A phenylalanine on one of the target's helices marked the edge of the binding site, in a hydrophobic patch beside a more polar region rich in tyrosine and arginine. The target was a FABP domain-containing protein from Bursaphelenchus xylophilus, and the binder was a three-helix minibinder of 65 residues. Every structure and binding outcome described here came from computation, not experiment.

Target sequence: MAKVPESFFGTFKLEKSENFDEYLASRGVNWFIRKMIQMSSITKIIAPGPEGTYNFYNKSSKTDLKYENVKLGQEFEDKGFDGVQHKITFDMDGPDVLTEKHIRLDRPGEPGETYRYTLEGNYLILGLSNGDILAKRFFKKTD

Starting binder sequence: MSKELKAFVKFLKPPKPFLLKEIEYLRKNSSDQEIQQLVSPPGIEEIVDDFLEMLKEEFKEYLKQ

A model of the two together, with the target as the first chain:
Amino acid sequence: MAKVPESFFGTFKLEKSENFDEYLASRGVNWFIRKMIQMSSITKIIAPGPEGTYNFYNKSSKTDLKYENVKLGQEFEDKGFDGVQHKITFDMDGPDVLTEKHIRLDRPGEPGETYRYTLEGNYLILGLSNGDILAKRFFKKTD
Amino acid sequence: MSKELKAFVKFLKPPKPFLLKEIEYLRKNSSDQEIQQLVSPPGIEEIVDDFLEMLKEEFKEYLKQ
Repeated sequence: MAKVPESFFGTFKLEKSENFDEYLASRGVNWFIRKMIQMSSITKIIAPGPEGTYNFYNKSSKTDLKYENVKLGQEFEDKGFDGVQHKITFDMDGPDVLTEKHIRLDRPGEPGETYRYTLEGNYLILGLSNGDILAKRFFKKTD
Repeated sequence: MSKELKAFVKFLKPPKPFLLKEIEYLRKNSSDQEIQQLVSPPGIEEIVDDFLEMLKEEFKEYLKQ
């Protein structure tokens, strides 16, 4: 049974990014909106839950999104940031990559999106890709 | 003059309706949760207002230099 390594547990605040502006442009986000959204403050929290489950929180100044009592590899239904229902799966890809997959229920034929998290020093790193465009978002551990 | 400053001068009129239209398009069409986290929060119009005010203040400060 896959386990989230203890090193992933903590509170991580967005500090910096690499190539994120190019990534957003490739996803069709215009210059003004790219400038606007790069002002945002984001905190991610990863914690153990009861009975071999995990809690994944995403916090910003305007919203909190909480996925509680999550079992790795088990799909569950909950809302994404868009306010619609998703099929969501958290899992480990090998010993050191945490994955988060989302499939919107109103778009069942689409492949969805998978977000990949790694650790490096005191950073939780979110890797993002669109074709050849590779971006990273660095969340520094605050605890 | 940078590309970003040239674009800002073109939009000395507040471009709020344009930004809200683009945000609505992203909310309806993007499958990317990183984008949705940023364009779907409650109070998005206030966020746009604050952003536009910041841009106006930065432009005013640029002109004083």

In the starting model, the binder's first and third helices covered the target's Phe32, Ile33, Met36 and Met39. Its second helix and the preceding loop reached the polar region, where binder Asp32 and Glu34 formed salt bridges with target Arg27 and Arg137, respectively. Each step changed the current lead, initially this design.

The first step put lysine in place of Ile47, in the binder's third helix. In the modelled complex, the variant bound far less favorably than the current lead. Ile47 had rested against target Met36 and Lys62, and the variant could not be placed reliably. A positive charge may have suited those neighbors poorly in this particular design, and isoleucine stayed.

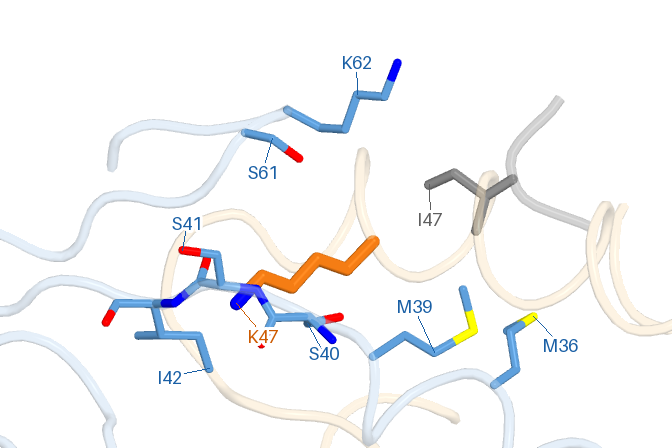
Lysine (orange) in place of binder Ile47 (gray), overlaid on the earlier pose, with target Met36, Met39 and Lys62 in blue. Here and below, any dashes link polar atoms that lie close in one sampled model; the text counts only contacts that most of the models share.

The next step combined isoleucine in place of Leu26 with asparagine in place of Gln37. The predicted effect on binding was strongly detrimental. First-helix Leu26 had contacted target Val29 and Ile33, and second-helix Gln37 had met target Ile42 and Phe81. Altered branching or shorter reach might have spoiled the fit, but no dependable structure emerged and neither change was tested alone.

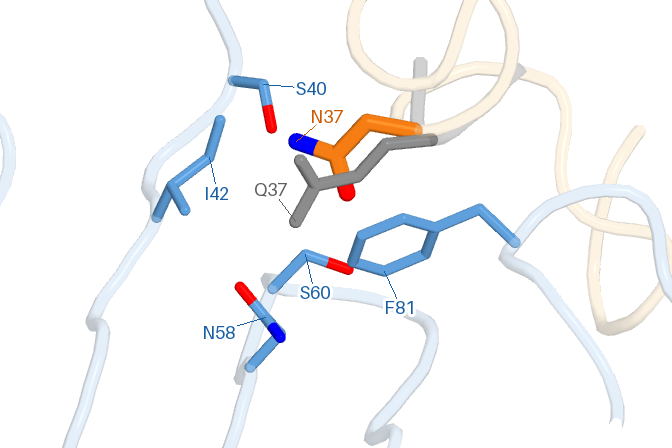
Asparagine in place of binder Gln37, with target Ile42, Asn58 and Phe81.

Leucine in place of Gln33, together with phenylalanine in place of Gln36, was highly detrimental as far as predicted binding went. In the second helix, Gln33 had hydrogen-bonded to target Asp82 and the backbone of Phe81, while Gln36 lay against the same residues. Neither new side chain could form hydrogen bonds, but the variant's position was uncertain and the cause remained open.

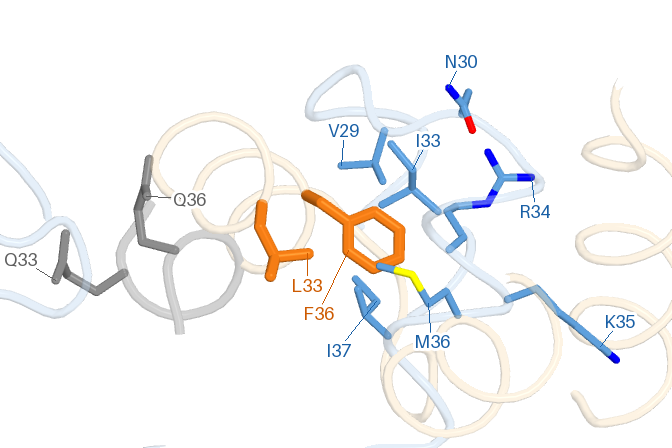
Leucine and phenylalanine in place of binder Gln33 and Gln36, overlaid on the earlier pose, with target Val29, Ile33 and Met36.

Swapping in methionine in place of Gln33 left an about equally good binder, by prediction. Methionine gave up the side-chain hydrogen bonds but lay against target Phe81 and Tyr115, keeping the backbone hydrogen bond to the latter. Nonpolar contact may have offset the lost polar bonds. The change was not kept.

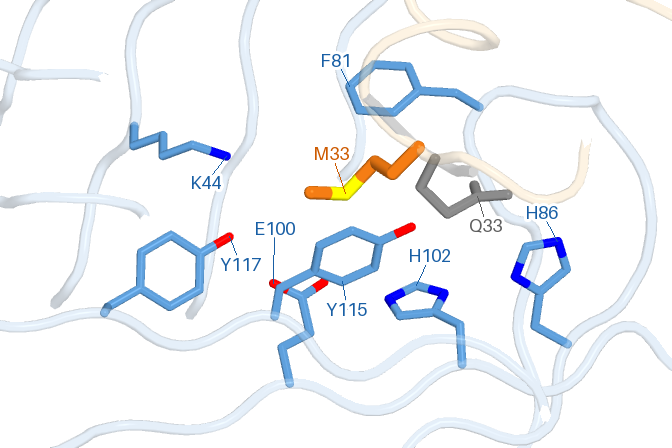
Methionine in place of binder Gln33, with target Phe81, His86, His102 and Tyr115.

With alanine in place of Phe11, the modelled variant bound about as favorably as the current lead. Neither side chain at this first-helix position touched the target consistently, which probably explained why removing the ring mattered so little. The starting design remained the current lead.

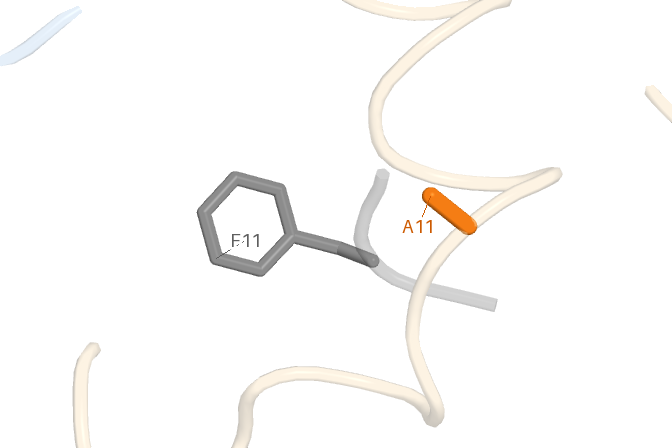
Alanine in place of binder Phe11, with the old binder overlaid on the new pose and no target residue near enough to draw.

The computed effect of phenylalanine in place of Leu38 on binding was favorable. This second-helix leucine had touched target Ile37, whereas the ring reached both Ile37 and Met36. Elsewhere, binder Gln33 gained packing against target Phe81, and binder Ile47 lost its contact with target Met36. The larger side chain apparently covered the hydrophobic patch more fully, and it was carried forward.

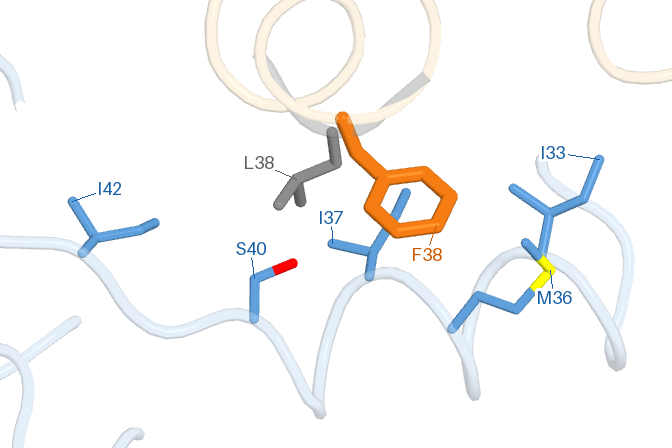
Phenylalanine in place of binder Leu38, with target Ile33, Met36 and Ile37.

For predicted binding, threonine in place of Ile47 was severely detrimental. Isoleucine now leaned only on target Lys62, yet the smaller, more polar residue left the complex without a trustworthy arrangement. That modest contact did not explain so large a loss, and the change was discarded.

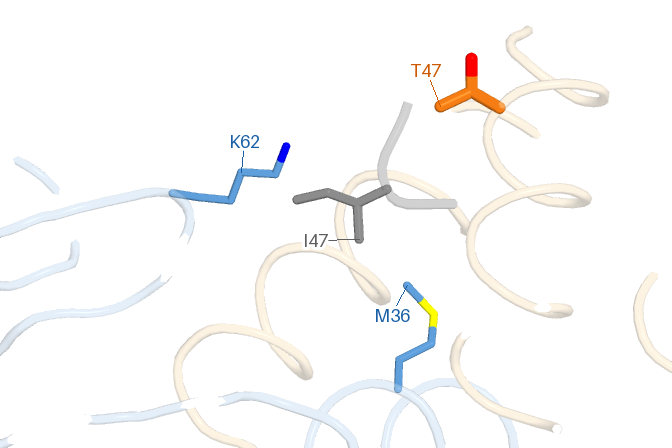
Threonine in place of binder Ile47, overlaid on the earlier pose, with target Met36 and Lys62.

Introducing tyrosine in place of Ala7 and phenylalanine in place of Leu19 gave what was expected to be a much weaker binder. These first-helix residues had sat against target Trp31 and Phe32, respectively. Either new ring might have crowded its aromatic neighbor, although the variant yielded no reliable structure to show it.

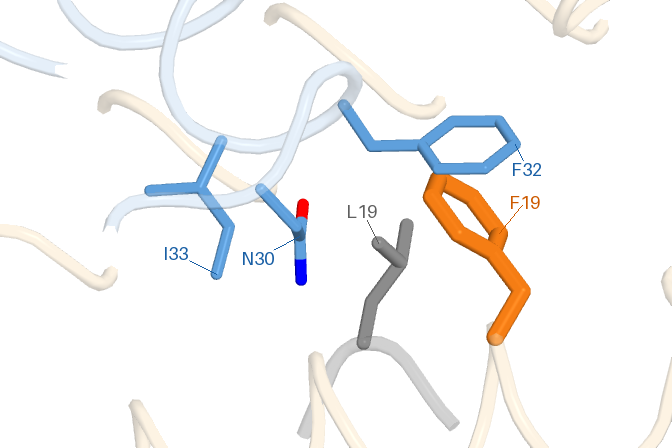
Phenylalanine in place of binder Leu19, overlaid on the earlier pose, with target Asn30, Phe32 and Ile33.

A variant with glutamate in place of Lys3 bound, in the calculations, about as well as the current lead. Neither residue made a lasting contact from the start of the first helix, so the charge reversal presumably had little to act on. Lysine was retained.

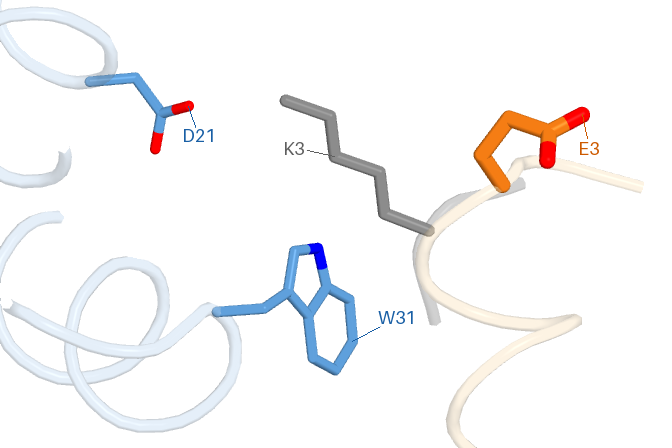
Glutamate in place of binder Lys3, with target Asp21 and Trp31.

Isoleucine in place of Phe18 came together with glutamate in place of Phe51. Their predicted effect was strongly detrimental. First-helix Phe18 had only grazed target Asn30 and Phe32, but third-helix Phe51 had nestled among target Phe32, Lys35, Met36 and Met39. A charge in that largely nonpolar setting was a plausible cause, though the changes were not separated and the variant's placement was unresolved.

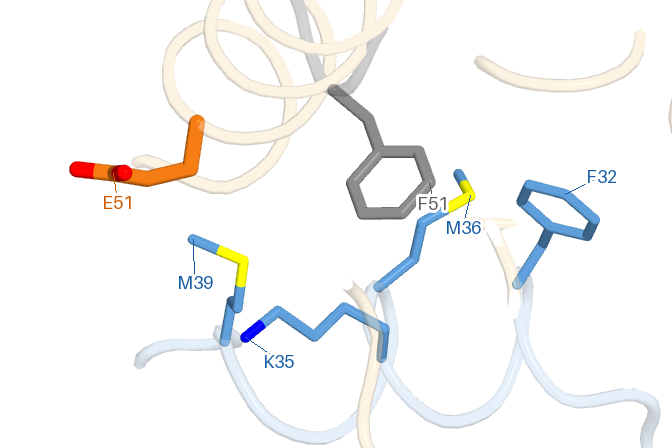
Glutamate in place of binder Phe51, overlaid on the earlier pose, with target Phe32, Lys35, Met36 and Met39.

As far as modelled binding went, isoleucine in place of Phe11 was roughly neutral. In the current lead the ring touched target Phe32, while isoleucine made no consistent contact. Like the alanine result, this suggested that the position contributed little, and the change was not adopted.

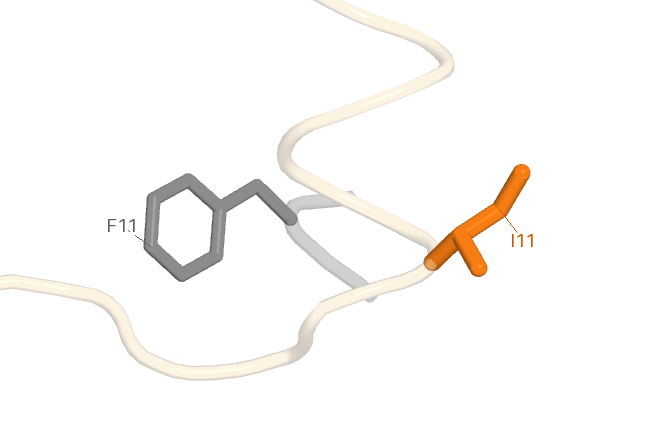
Isoleucine in place of binder Phe11, with the old binder overlaid on the new pose and no target residue within drawing range.

Putting leucine in place of Val39 and tyrosine in place of Ser40 left a weaker predicted binder. Both second-helix positions stayed marginal, with leucine brushing target Ile33 and Met36 and tyrosine brushing target Thr63 and Phe81. However, binder Leu26 lost contact with target Val29, and binder Ser31 lost its hydrogen bond to target Glu113. The added bulk may have shifted the binder, and the pair was dropped.

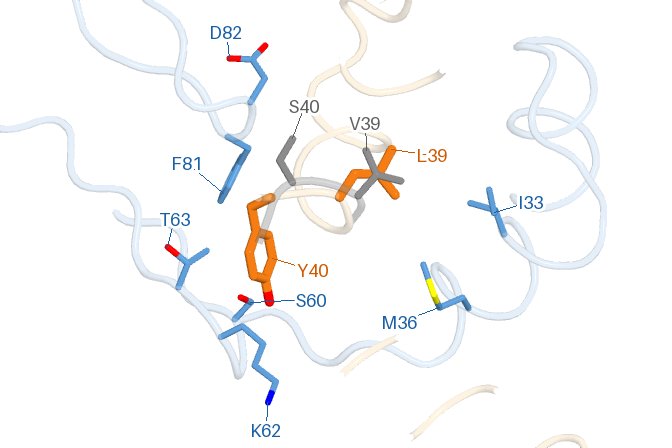
Leucine and tyrosine in place of binder Val39 and Ser40, with target Ile33, Met36, Thr63 and Phe81.

Methionine in place of Gln33 was tried again, now alongside binder Phe38. In the computed complex, the variant bound more favorably than the current lead. As before, methionine lay against target Phe81 and Tyr115 and kept only the backbone hydrogen bond, while binder Glu34 gained contact with target Phe20. A flexible thioether generally suits aromatic neighbors, but these similar contacts did not explain the different outcome. Met33 was carried forward.

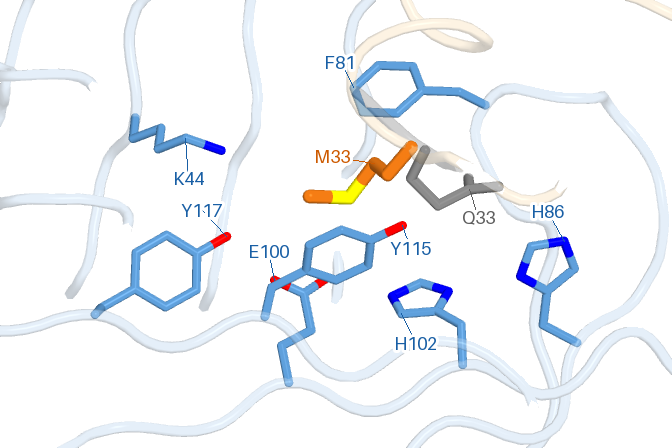
Methionine in place of binder Gln33, among target Phe81, His102, Tyr115 and Tyr117.

The predicted effect of isoleucine in place of Phe11 with histidine in place of Ile23 was highly detrimental. Phe11 had no persistent contact in this lead, whereas Ile23, also in the first helix, had rested on target Ile33. No credible arrangement was found for the variant. Since Ile11 alone had been tolerated in an earlier lead, a polar histidine against the hydrophobic patch was the likelier cause.

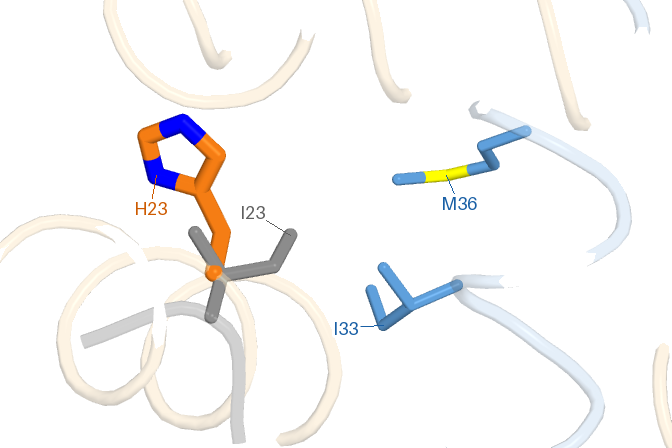
Histidine in place of binder Ile23, with target Ile33 and Met36.

Leucine in place of Pro15, paired with glutamine in place of Glu34, was greatly beneficial to computed binding. Leu15 reached target Phe32 from the first helix, where proline had made no stable contact. In the second helix, Gln34 exchanged the salt bridge to target Arg137 for a hydrogen bond, staying against target Phe20 and Leu128 but leaving Leu126. Leucine may have steadied the helix while adding contact, and a neutral amide may have been easier to bury than a carboxylate. Their shares could not be separated, and both were kept.

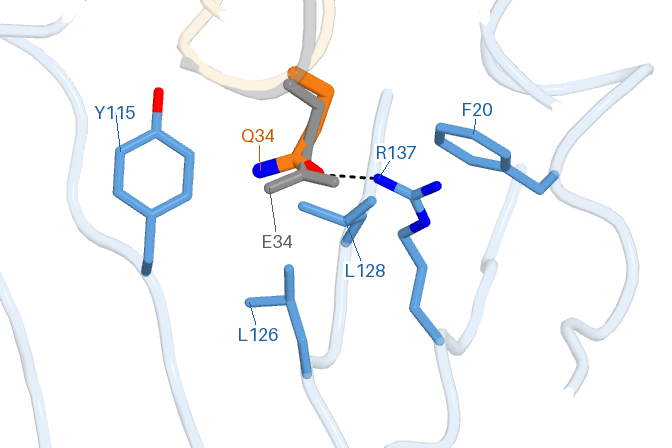
Glutamine in place of binder Glu34, with target Phe20, Leu126, Leu128 and Arg137.

Swapping in asparagine in place of Glu22 and aspartate in place of Pro41 left predicted binding about the same. First-helix position 22 still only skimmed target Asn30 and Ile33, while loop position 41 moved its contact from target Thr63 to Lys62, without forming a salt bridge. Both positions seemed peripheral, and neither change was retained.

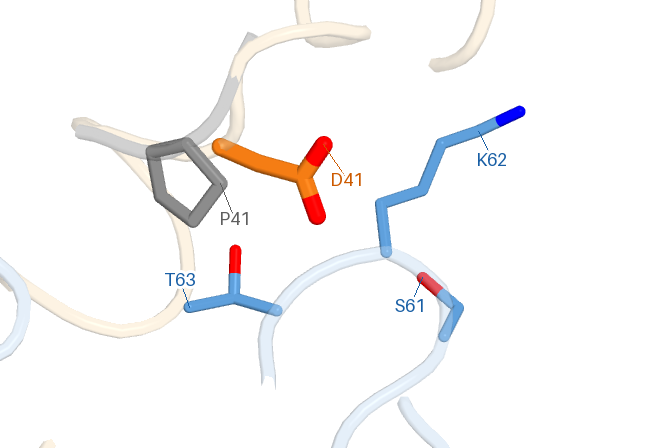
Aspartate in place of binder Pro41, with target Ser61, Lys62 and Thr63.

Lysine in place of Ile47 was then revisited, and the modelled variant bound about as favorably as the current lead. Like isoleucine, lysine lay against target Lys62, perhaps through its hydrocarbon stem. Position 47 no longer touched target Met36, but that alone could not explain the tolerance, since threonine had fared badly without that contact too. Improvements elsewhere may have made the interface more forgiving. Isoleucine stayed.

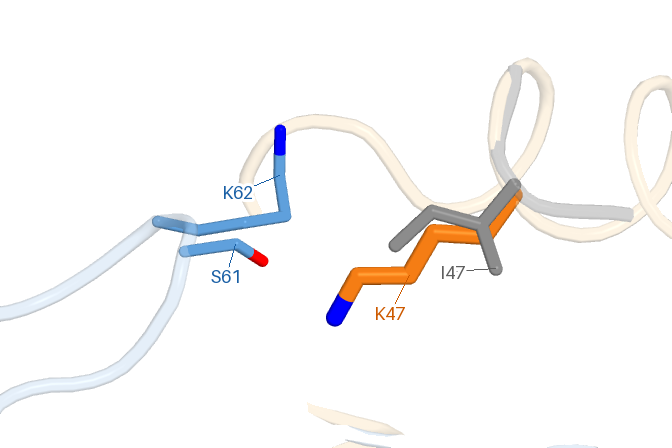
Lysine in place of binder Ile47, with target Ser61 and Lys62.

The computed effect of glutamate in place of Val9 and histidine in place of Asn29, both in the first helix, was essentially neutral. Position 9 had no regular partner before or after. Position 29 held target Arg107 through a backbone hydrogen bond, which survived the new side chain. The current lead was unchanged.

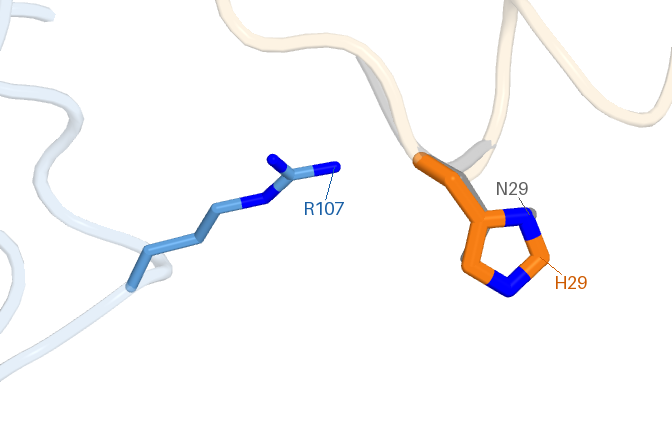
Histidine in place of binder Asn29, with target Arg107.

The best design overall carried Leu15, Met33, Gln34 and Phe38, and was predicted to bind far better than the starting design, with a confidently modelled interface.

Final binder sequence: MSKELKAFVKFLKPLKPFLLKEIEYLRKNSSDMQIQQFVSPPGIEEIVDDFLEMLKEEFKEYLKQ

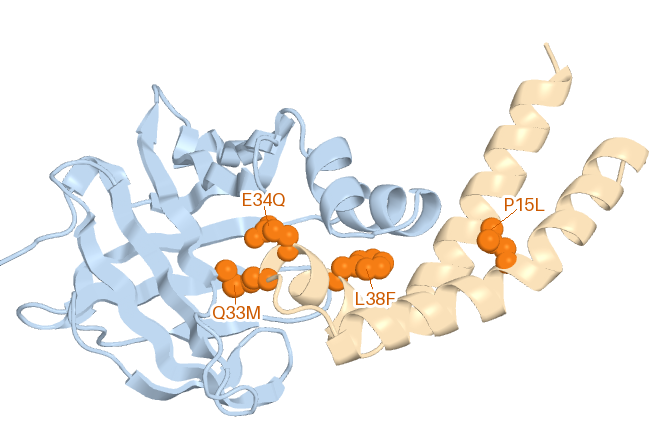
The final complex, with the target in pale blue, the binder in pale orange and the side chains that differ from the start as orange spheres.

The predictions favored a binder that covered the target's Phe32, Ile33, Met36, Ile37 and Met39 with nonpolar side chains. Binder Leu15, Leu19, Phe51 and Leu55 gathered around target Phe32, binder Ile23 and Leu26 met target Ile33, and an aromatic ring at binder position 38 served better than leucine.

In the polar region, the favored design mixed hydrogen bonds with packing. Binder Asp32 engaged target Tyr23 and Arg27, and binder Ser31 bonded to target Glu113, though neither was varied. Methionine at binder position 33 was preferred against target Phe81 and Tyr115 once Phe38 was present. Binder Gln37 lay against target Ile42 and Phe81, and binder Gln34, tested only with Leu15, gave target Arg137 a neutral partner.

The predictions disfavored variants with polar or charged residues at binder positions 23 and 51, added bulk at 7 and 19 or at 39 and 40, leucine at 33 with phenylalanine at 36, or even conservative replacements at 26 and 37, although all these warnings came from paired changes. Isoleucine was the safest choice at position 47, where tolerance of a polar side chain appeared to depend on the rest of the design.